# Fitting a nanobody to a charged site on a Nudix hydrolase domain

A surface that mixes charged and aromatic side chains poses two demands at once: buried charges need partners to replace lost water, and rings need close nonpolar packing. The target, a bacterial Nudix hydrolase domain-containing protein, offered such a surface to a 122-residue nanobody. All structures and binding effects described here came from computer modelling rather than measurement.

Target sequence: MGRREVVTVFLRHGGKILLLRRSARVGTYRGKWAGVSGYLEGEPLAQAWAELREETGLGPGDLDSLREGPPLDVDDARARLAWRVHPFLAEVKDPARIRLDWEHAEMRWVSPGEMPSLGTVPGLEEALRRVIGP

Starting nanobody: QVQLVESGGGLVQAGASLRLSCAASGSIFKYPSAIMGWYRQAPGKQRELVAAIFLRRGKTNYADSVKGRFTISRDRAKNMVYLQMNSLKPEDTAVYYCNFERVRGGLVDESWGQGTQVTVSS

The two are predicted to dock like this:
Amino acid sequence: MGRREVVTVFLRHGGKILLLRRSARVGTYRGKWAGVSGYLEGEPLAQAWAELREETGLGPGDLDSLREGPPLDVDDARARLAWRVHPFLAEVKDPARIRLDWEHAEMRWVSPGEMPSLGTVPGLEEALRRVIGP
Amino acid sequence: QVQLVESGGGLVQAGASLRLSCAASGSIFKYPSAIMGWYRQAPGKQRELVAAIFLRRGKTNYADSVKGRFTISRDRAKNMVYLQMNSLKPEDTAVYYCNFERVRGGLVDESWGQGTQVTVSS
Repeated sequence: MGRREVVTVFLRHGGKILLLRRSARVGTYRGKWAGVSGYLEGEPLAQAWAELREETGLGPGDLDSLREGPPLDVDDARARLAWRVHPFLAEVKDPARIRLDWEHAEMRWVSPGEMPSLGTVPGLEEALRRVIGP
Repeated sequence: QVQLVESGGGLVQAGASLRLSCAASGSIFKYPSAIMGWYRQAPGKQRELVAAIFLRRGKTNYADSVKGRFTISRDRAKNMVYLQMNSLKPEDTAVYYCNFERVRGGLVDESWGQGTQVTVSS
């Protein structure tokens, strides 16, 4: 399969970033914090919208903006996976409209500086830097 | 979790054709992105990708050793994925596994079938 391409969409409101964590019995990165994400099929922006709708229920009227940052490559030798991440930042108007379709999913709003103290999927901190700057 | 069942394996002579089928327990076409794949493992070798298909848009990927001979396809109505194997060679002898994977919330969700044996005699 080679390098897998994904989109990752960070939701921001009030300066805080939404992180998501799934508890599952099986799966790579279970128990790790991440953003909205999915495999890239076609154009990154269109995929970002599709993943936002599927994972959170949000549509264009729910955002002040959706911005794409430069992609990054992430190698995870332990999992034997290689990723190309297309990061996005979504400025959310009203966080109460977010609806996770996941039974037992956990979400947490964090300041970007809190991220190093959390167990996140590989490359998540760098992906965030690509869309919020230094 | 999606459950997968392979069928269509068997013993054939070199040059023959086989079609493998992978039936899935839940709708696999409803997701904004997902990949189905066929992997194979010969005795004493590592499991290797044979062919993959992105379920929504139909983009395919093939191992070099099978290009031009194998075709992966999908059937939304039957919730199935197929591997058409033509011009089979003894080197294609392996257990063939169906795989489903998607990423959601950073988690890579995978499901594997139990495998089906393909044996190609010379």

Numbering runs sequentially along each chain, not by an antibody scheme. All substitutions were in the binder. Each variant was built on the running best and compared with it, and only improvements were carried forward.

## 1. P32S + L107K

Binder P32, in CDR1, hydrogen-bonded through its backbone to target Q47 and lay against A50, E51 and E54. Binder L107, in CDR3, rested on target R22 and loop residues 27–30. The pair was predicted to be tolerated, without gain. Serine hydrogen-bonded to target E51 and E54, and lysine to the loop backbone, so new polar bonds may have offset lost packing.

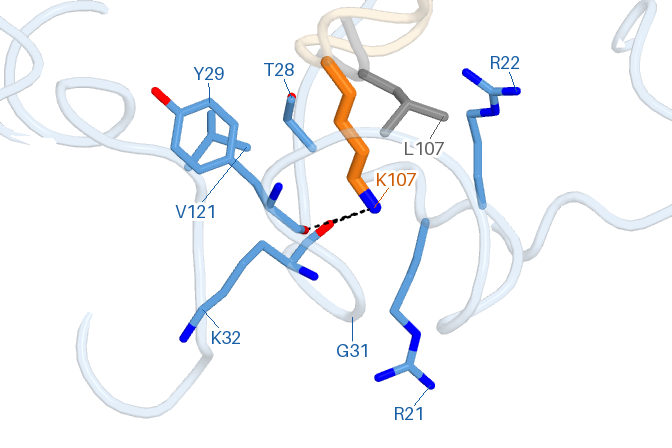
L107K near target R22, T28, Y29 and K32, with the old side chain gray, the new one orange and target residues blue. In every panel, a dashed line is a polar contact in that particular model; the description keeps to bonds found in a majority of the models.

## 2. R57S + G106N

Binder R57, in CDR2, packed against and hydrogen-bonded to target E41, while the backbone of binder G106, in CDR3, bonded to target S37. The predicted effect was strongly negative, and no reliable binding arrangement emerged. Losing a positive charge near glutamate or crowding the glycine position could each explain this.

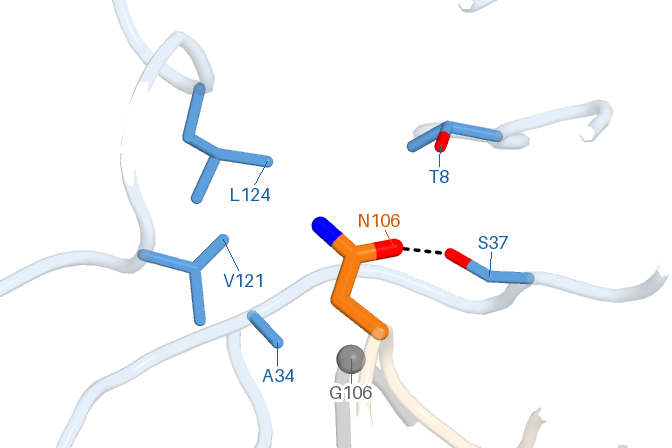
G106N near target A34, S37 and V121.

## 3. S33D

Binder S33, in CDR1, sat against target Y39 and E41, hydrogen-bonding to the Y39 backbone and to E51. This variant was expected to be a weaker binder. Aspartate only grazed target Y39, and binder P32 lost contacts too. The two target glutamates probably repelled the added carboxylate.

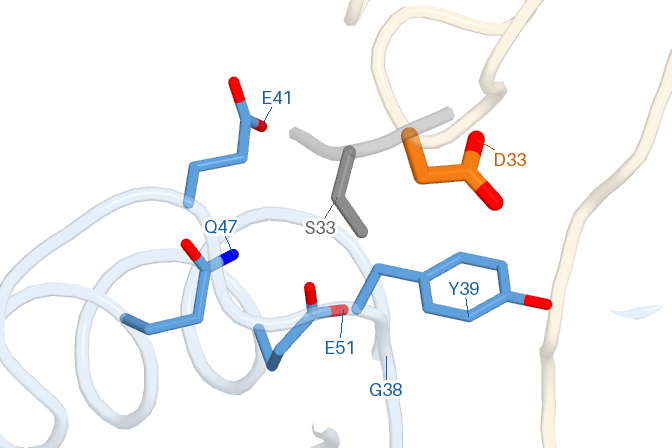
S33D near target Y39, E41 and E51.

## 4. R56W

Binder R56, in CDR2, made a backbone hydrogen bond to target E41. The substitution was computed to be neutral. Tryptophan lay against target Q47 and A50, and the backbones of binder G58 and K59 now bonded to target E41. Binder S33 lost its bond to target Y39, suggesting that gains and losses cancelled.

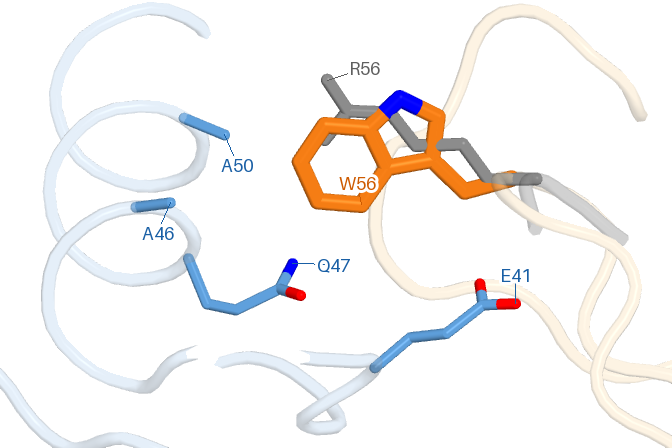
R56W near target E41, Q47 and A50.

## 5. S33N + L107P

Binder S33 hydrogen-bonded to target Y39 and E51, and binder L107 covered the loop around target T28. The combination was predicted to be severely damaging, leaving no dependable model of the complex. Asparagine may have been too large for the serine's space, or proline may have distorted CDR3.

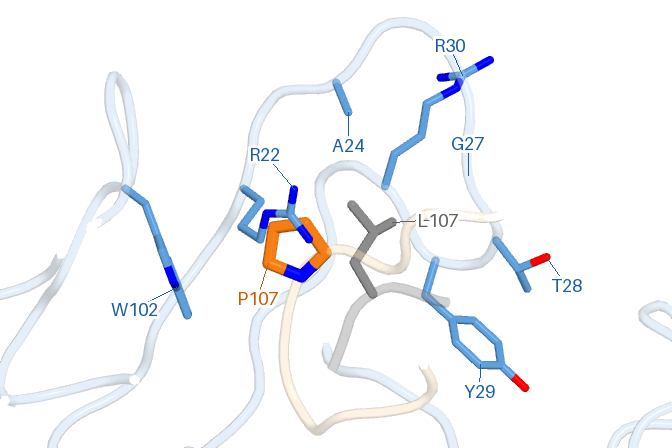
L107P laid onto the earlier design's pose, near target R22, T28, Y29 and R30.

## 6. P32V + V108E

Binder P32 lay along the helix bearing target A50 and E54. Binder V108, in CDR3, paired backbones with target T28 and packed against T28, Y29 and W83. The result was computed to be unfavorable. Valine at 32 still touched the helix, but glutamate at 108 made only glancing contacts, plausibly because a charge suited the aromatic surroundings poorly.

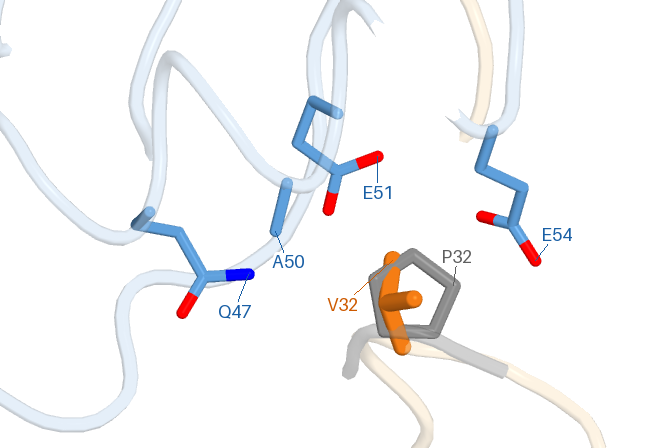
P32V near target Q47, A50, E51 and E54.

## 7. F54L + E101Y

Binder F54, in CDR2, rested on target E41. Binder E101, in CDR3, formed a salt bridge with target R4 and a hydrogen bond with target Y39. A much weaker binder was expected, and its placement was uncertain. Tyrosine could not preserve the salt bridge, though losing the ring at 54 may also have mattered.

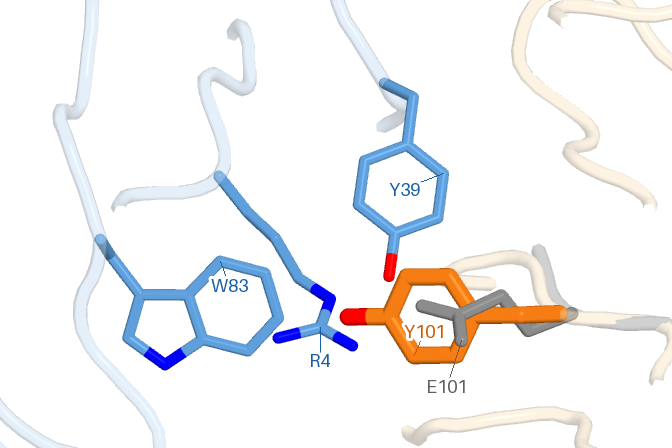
E101Y laid onto the earlier design's pose, near target R4, Y39 and W83.

## 8. R56T + G106D

Binder R56 and G106 used their backbones to bond to target E41 and S37, respectively. The pair was computed to be highly unfavorable, with no trustworthy docking. Both variants replacing G106 had now fared badly, hinting at a need for glycine's small size or flexibility, although each carried a second substitution.

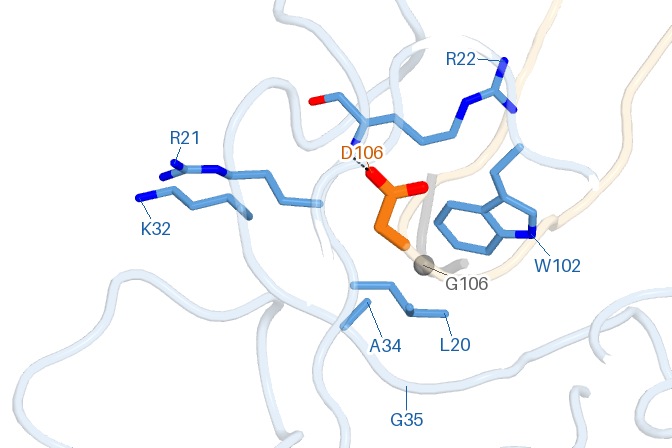
G106D near target R22, K32, A34 and W102.

## 9. S33L + R56N

Binder S33 and R56 both touched target E41, and the serine also bonded to target Y39 and E51. The predicted effect was sharply negative, and the complex could not be modelled with confidence. Since position 56 had accepted tryptophan, leucine in the serine's polar niche was the likelier, though unproven, cause.

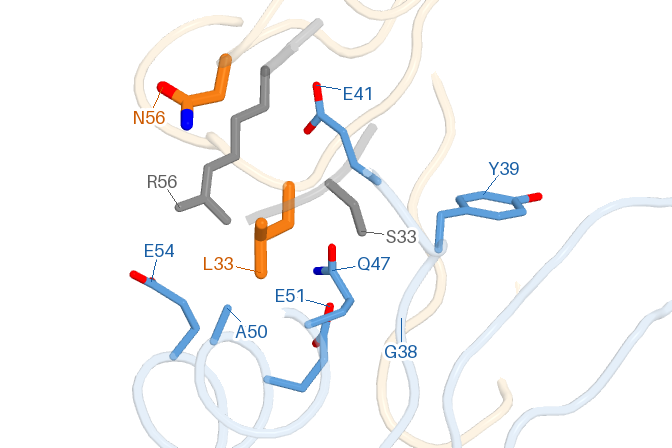
S33L + R56N near target Y39, E41, E51 and E54.

## 10. V103T + V108F

In CDR3, binder V103 lay against target S37, G38, Y39 and W83, and binder V108 against target T28, Y29 and W83. The pair was predicted to be advantageous and became the running best. Threonine touched only target G38 and Y39. Phenylalanine kept the backbone bond to target T28 and packed against R4, T28, L81 and W83. The ring may have filled this largely nonpolar patch better, though the two substitutions arrived together.

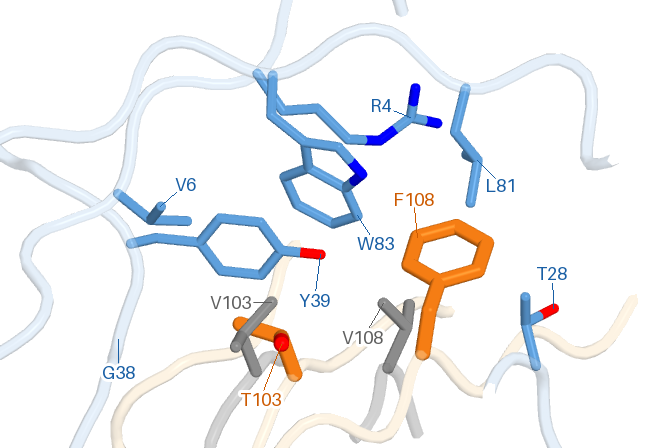
V103T + V108F near target R4, T28, Y39, L81 and W83.

## 11. Y31S

Binder Y31, in CDR1, had no consistent contact with the target. The substitution was computed to be favorable and was carried forward. Serine made no lasting contact either, and binder T103 lost its packing on target G38, so the contacts did not explain the gain.

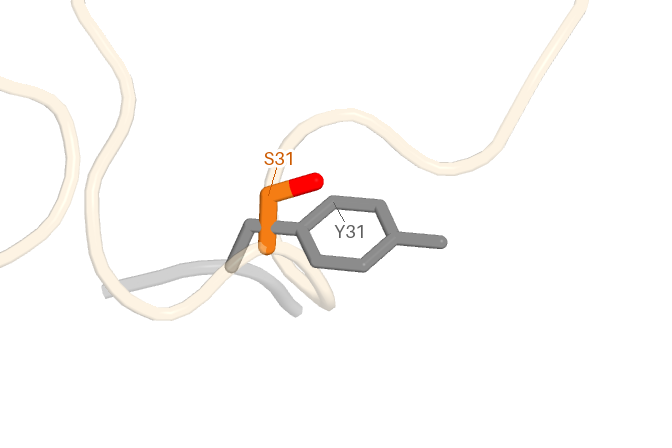
Y31S, with no target residue close enough to be drawn.

## 12. F108V

Binder F108 packed against target R4, T28, L81 and W83. Restoring valine was predicted to be very damaging, and no convincing bound arrangement remained. Valine had served in the starting design, but binder V103 had then shared the contact with target W83. With threonine at 103, the interface apparently depended on the ring.

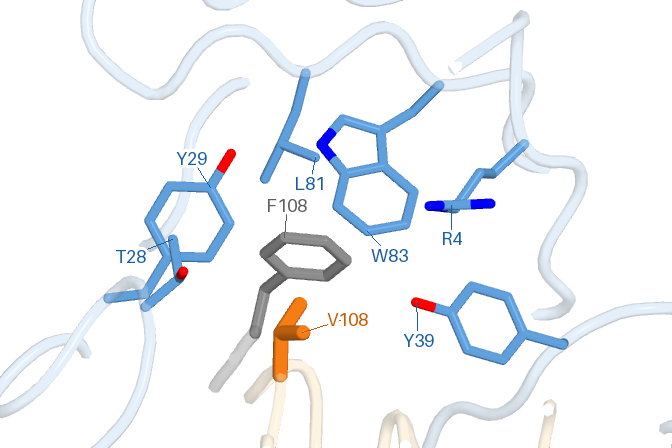
F108V near target R4, T28, L81 and W83.

## 13. P32G + F54W

By now binder P32 only brushed target E54 and E55, while binder F54 lay on target Y39 and E41. The predicted effect was positive, making this the running best. Tryptophan additionally reached target M1, and binder R56 and R57 gained salt bridges to target E55 and E41, respectively. Glycine made little contact. A broader ring, a more flexible CDR1 or both could have helped.

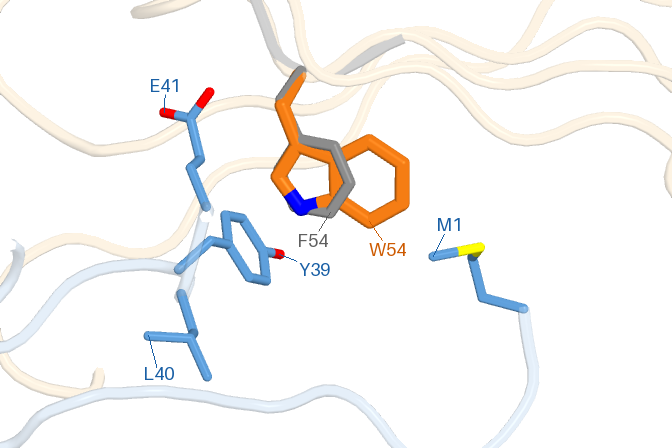
F54W near target M1, Y39 and E41.

## 14. G105Q

Binder G105, in CDR3, lightly touched target A34, G35 and W102. Glutamine was predicted to be tolerated, with no advantage, so glycine stayed. The new side chain met target L20 and R22 and hydrogen-bonded to R22 and E55. The cost of desolvating and immobilizing it may have consumed the benefit.

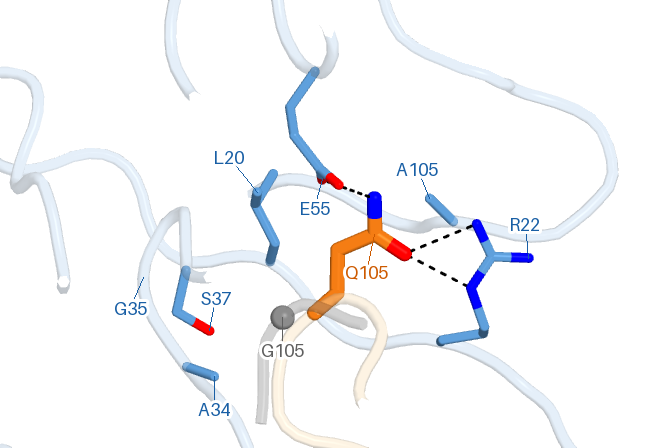
G105Q near target L20, R22 and E55.

## 15. K59L + F108D

Binder K59, in CDR2, leaned on target E41, and binder F108 covered target L81 and W83. This variant was expected to bind far more weakly and had no well-defined placement. Exchanging the ring for a carboxylate was probably costly, and removing a positive charge beside target E41 may have added to the loss.

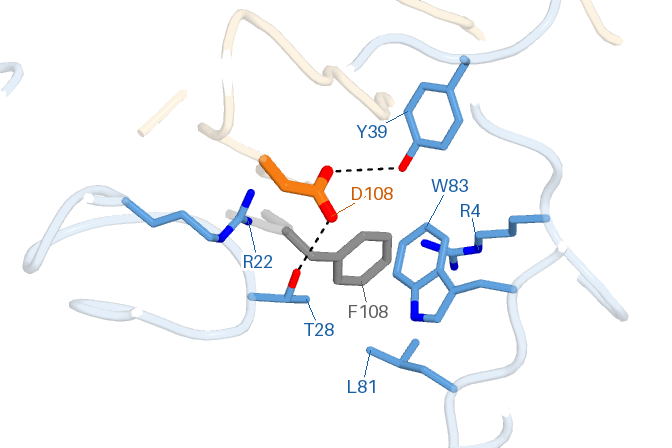
F108D near target R4, L81 and W83.

## 16. I35F + R57H

Binder I35, in CDR1, packed against target M1 and Y39. Binder R57 formed salt bridges with target E41 and E54, despite lying near target R53. The pair was computed to be strongly unfavorable. Phenylalanine touched only target Y39, and histidine only target E41, without either salt bridge. Poorer shape fit and lost charge were both plausible causes.

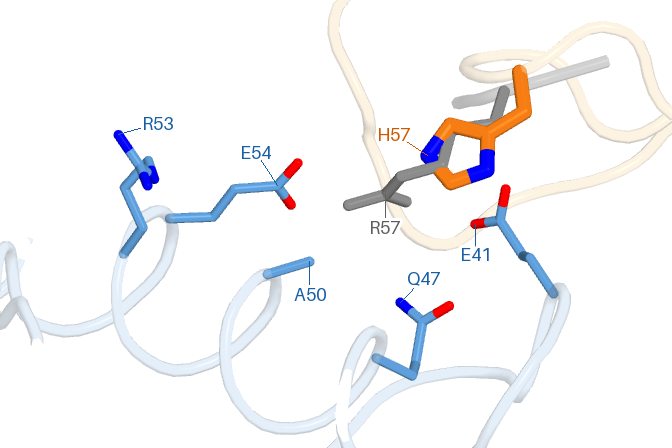
R57H near target E41, R53 and E54.

## 17. F108S

Binder F108 combined side-chain packing on target R4, T28, L81 and W83 with a backbone bond to T28. The predicted effect of serine was large and negative. The backbone bond survived while the packing vanished, suggesting that the side chain supplied much of this position's value.

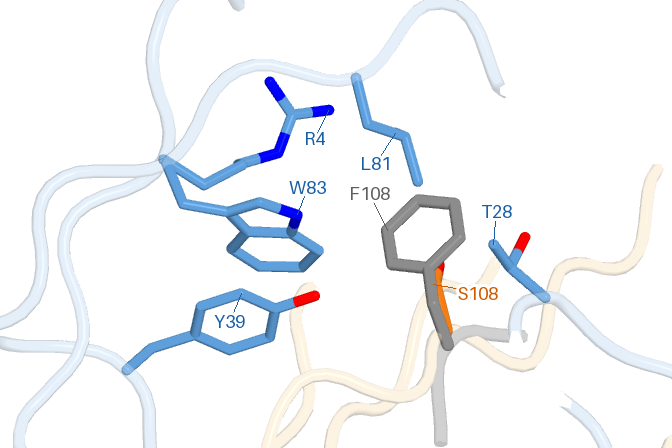
F108S near target R4, T28, L81 and W83.

## 18. I35L + R102H

Binder I35 lay against target M1 and Y39, while binder R102, in CDR3, scarcely reached target Y39. A considerably weaker binder was expected. Both new side chains made only faint contacts, and binder R56 and R57 each lost a salt bridge. Isoleucine's branched shape may have mattered, as may the arginine's charge near an acidic surface.

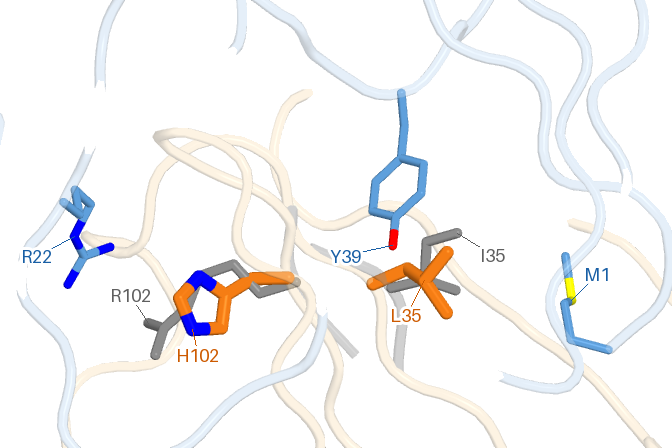
I35L + R102H near target M1, R22 and Y39.

## What the predictions favor

The best design overall was variant 13, carrying Y31S + P32G + F54W + V103T + V108F. It was predicted to bind far better than the starting nanobody, with a confidently modelled interface.

Final nanobody: QVQLVESGGGLVQAGASLRLSCAASGSIFKSGSAIMGWYRQAPGKQRELVAAIWLRRGKTNYADSVKGRFTISRDRAKNMVYLQMNSLKPEDTAVYYCNFERTRGGLFDESWGQGTQVTVSS

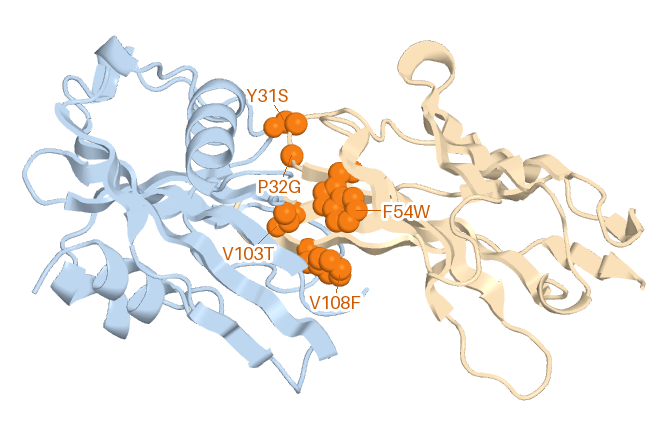
The whole final complex, with the target pale blue, the binder pale orange and side chains that differ from the start as orange spheres.

The predictions most clearly favored an aromatic ring at binder position 108, against target R4, L81 and W83. Around target Y39, they favored a small, uncharged serine at binder 33. The best design also surrounded that tyrosine with binder I35, W54 and T103, and paired binder E101 with target R4, although these were only tested in pairs.

Target E41, E51, E54 and E55 appeared to suit positive partners, supplied by binder R56 and R57, though position 56 had earlier accepted tryptophan. Serine was preferred to tyrosine at binder 31 for reasons the contacts did not reveal, while extra hydrogen bonds at 105 brought no predicted gain.

The substitutions to avoid were an acid at binder 33 and small or acidic residues at 108. More tentatively, the predictions argued against replacing binder I35, R57, E101 or G106.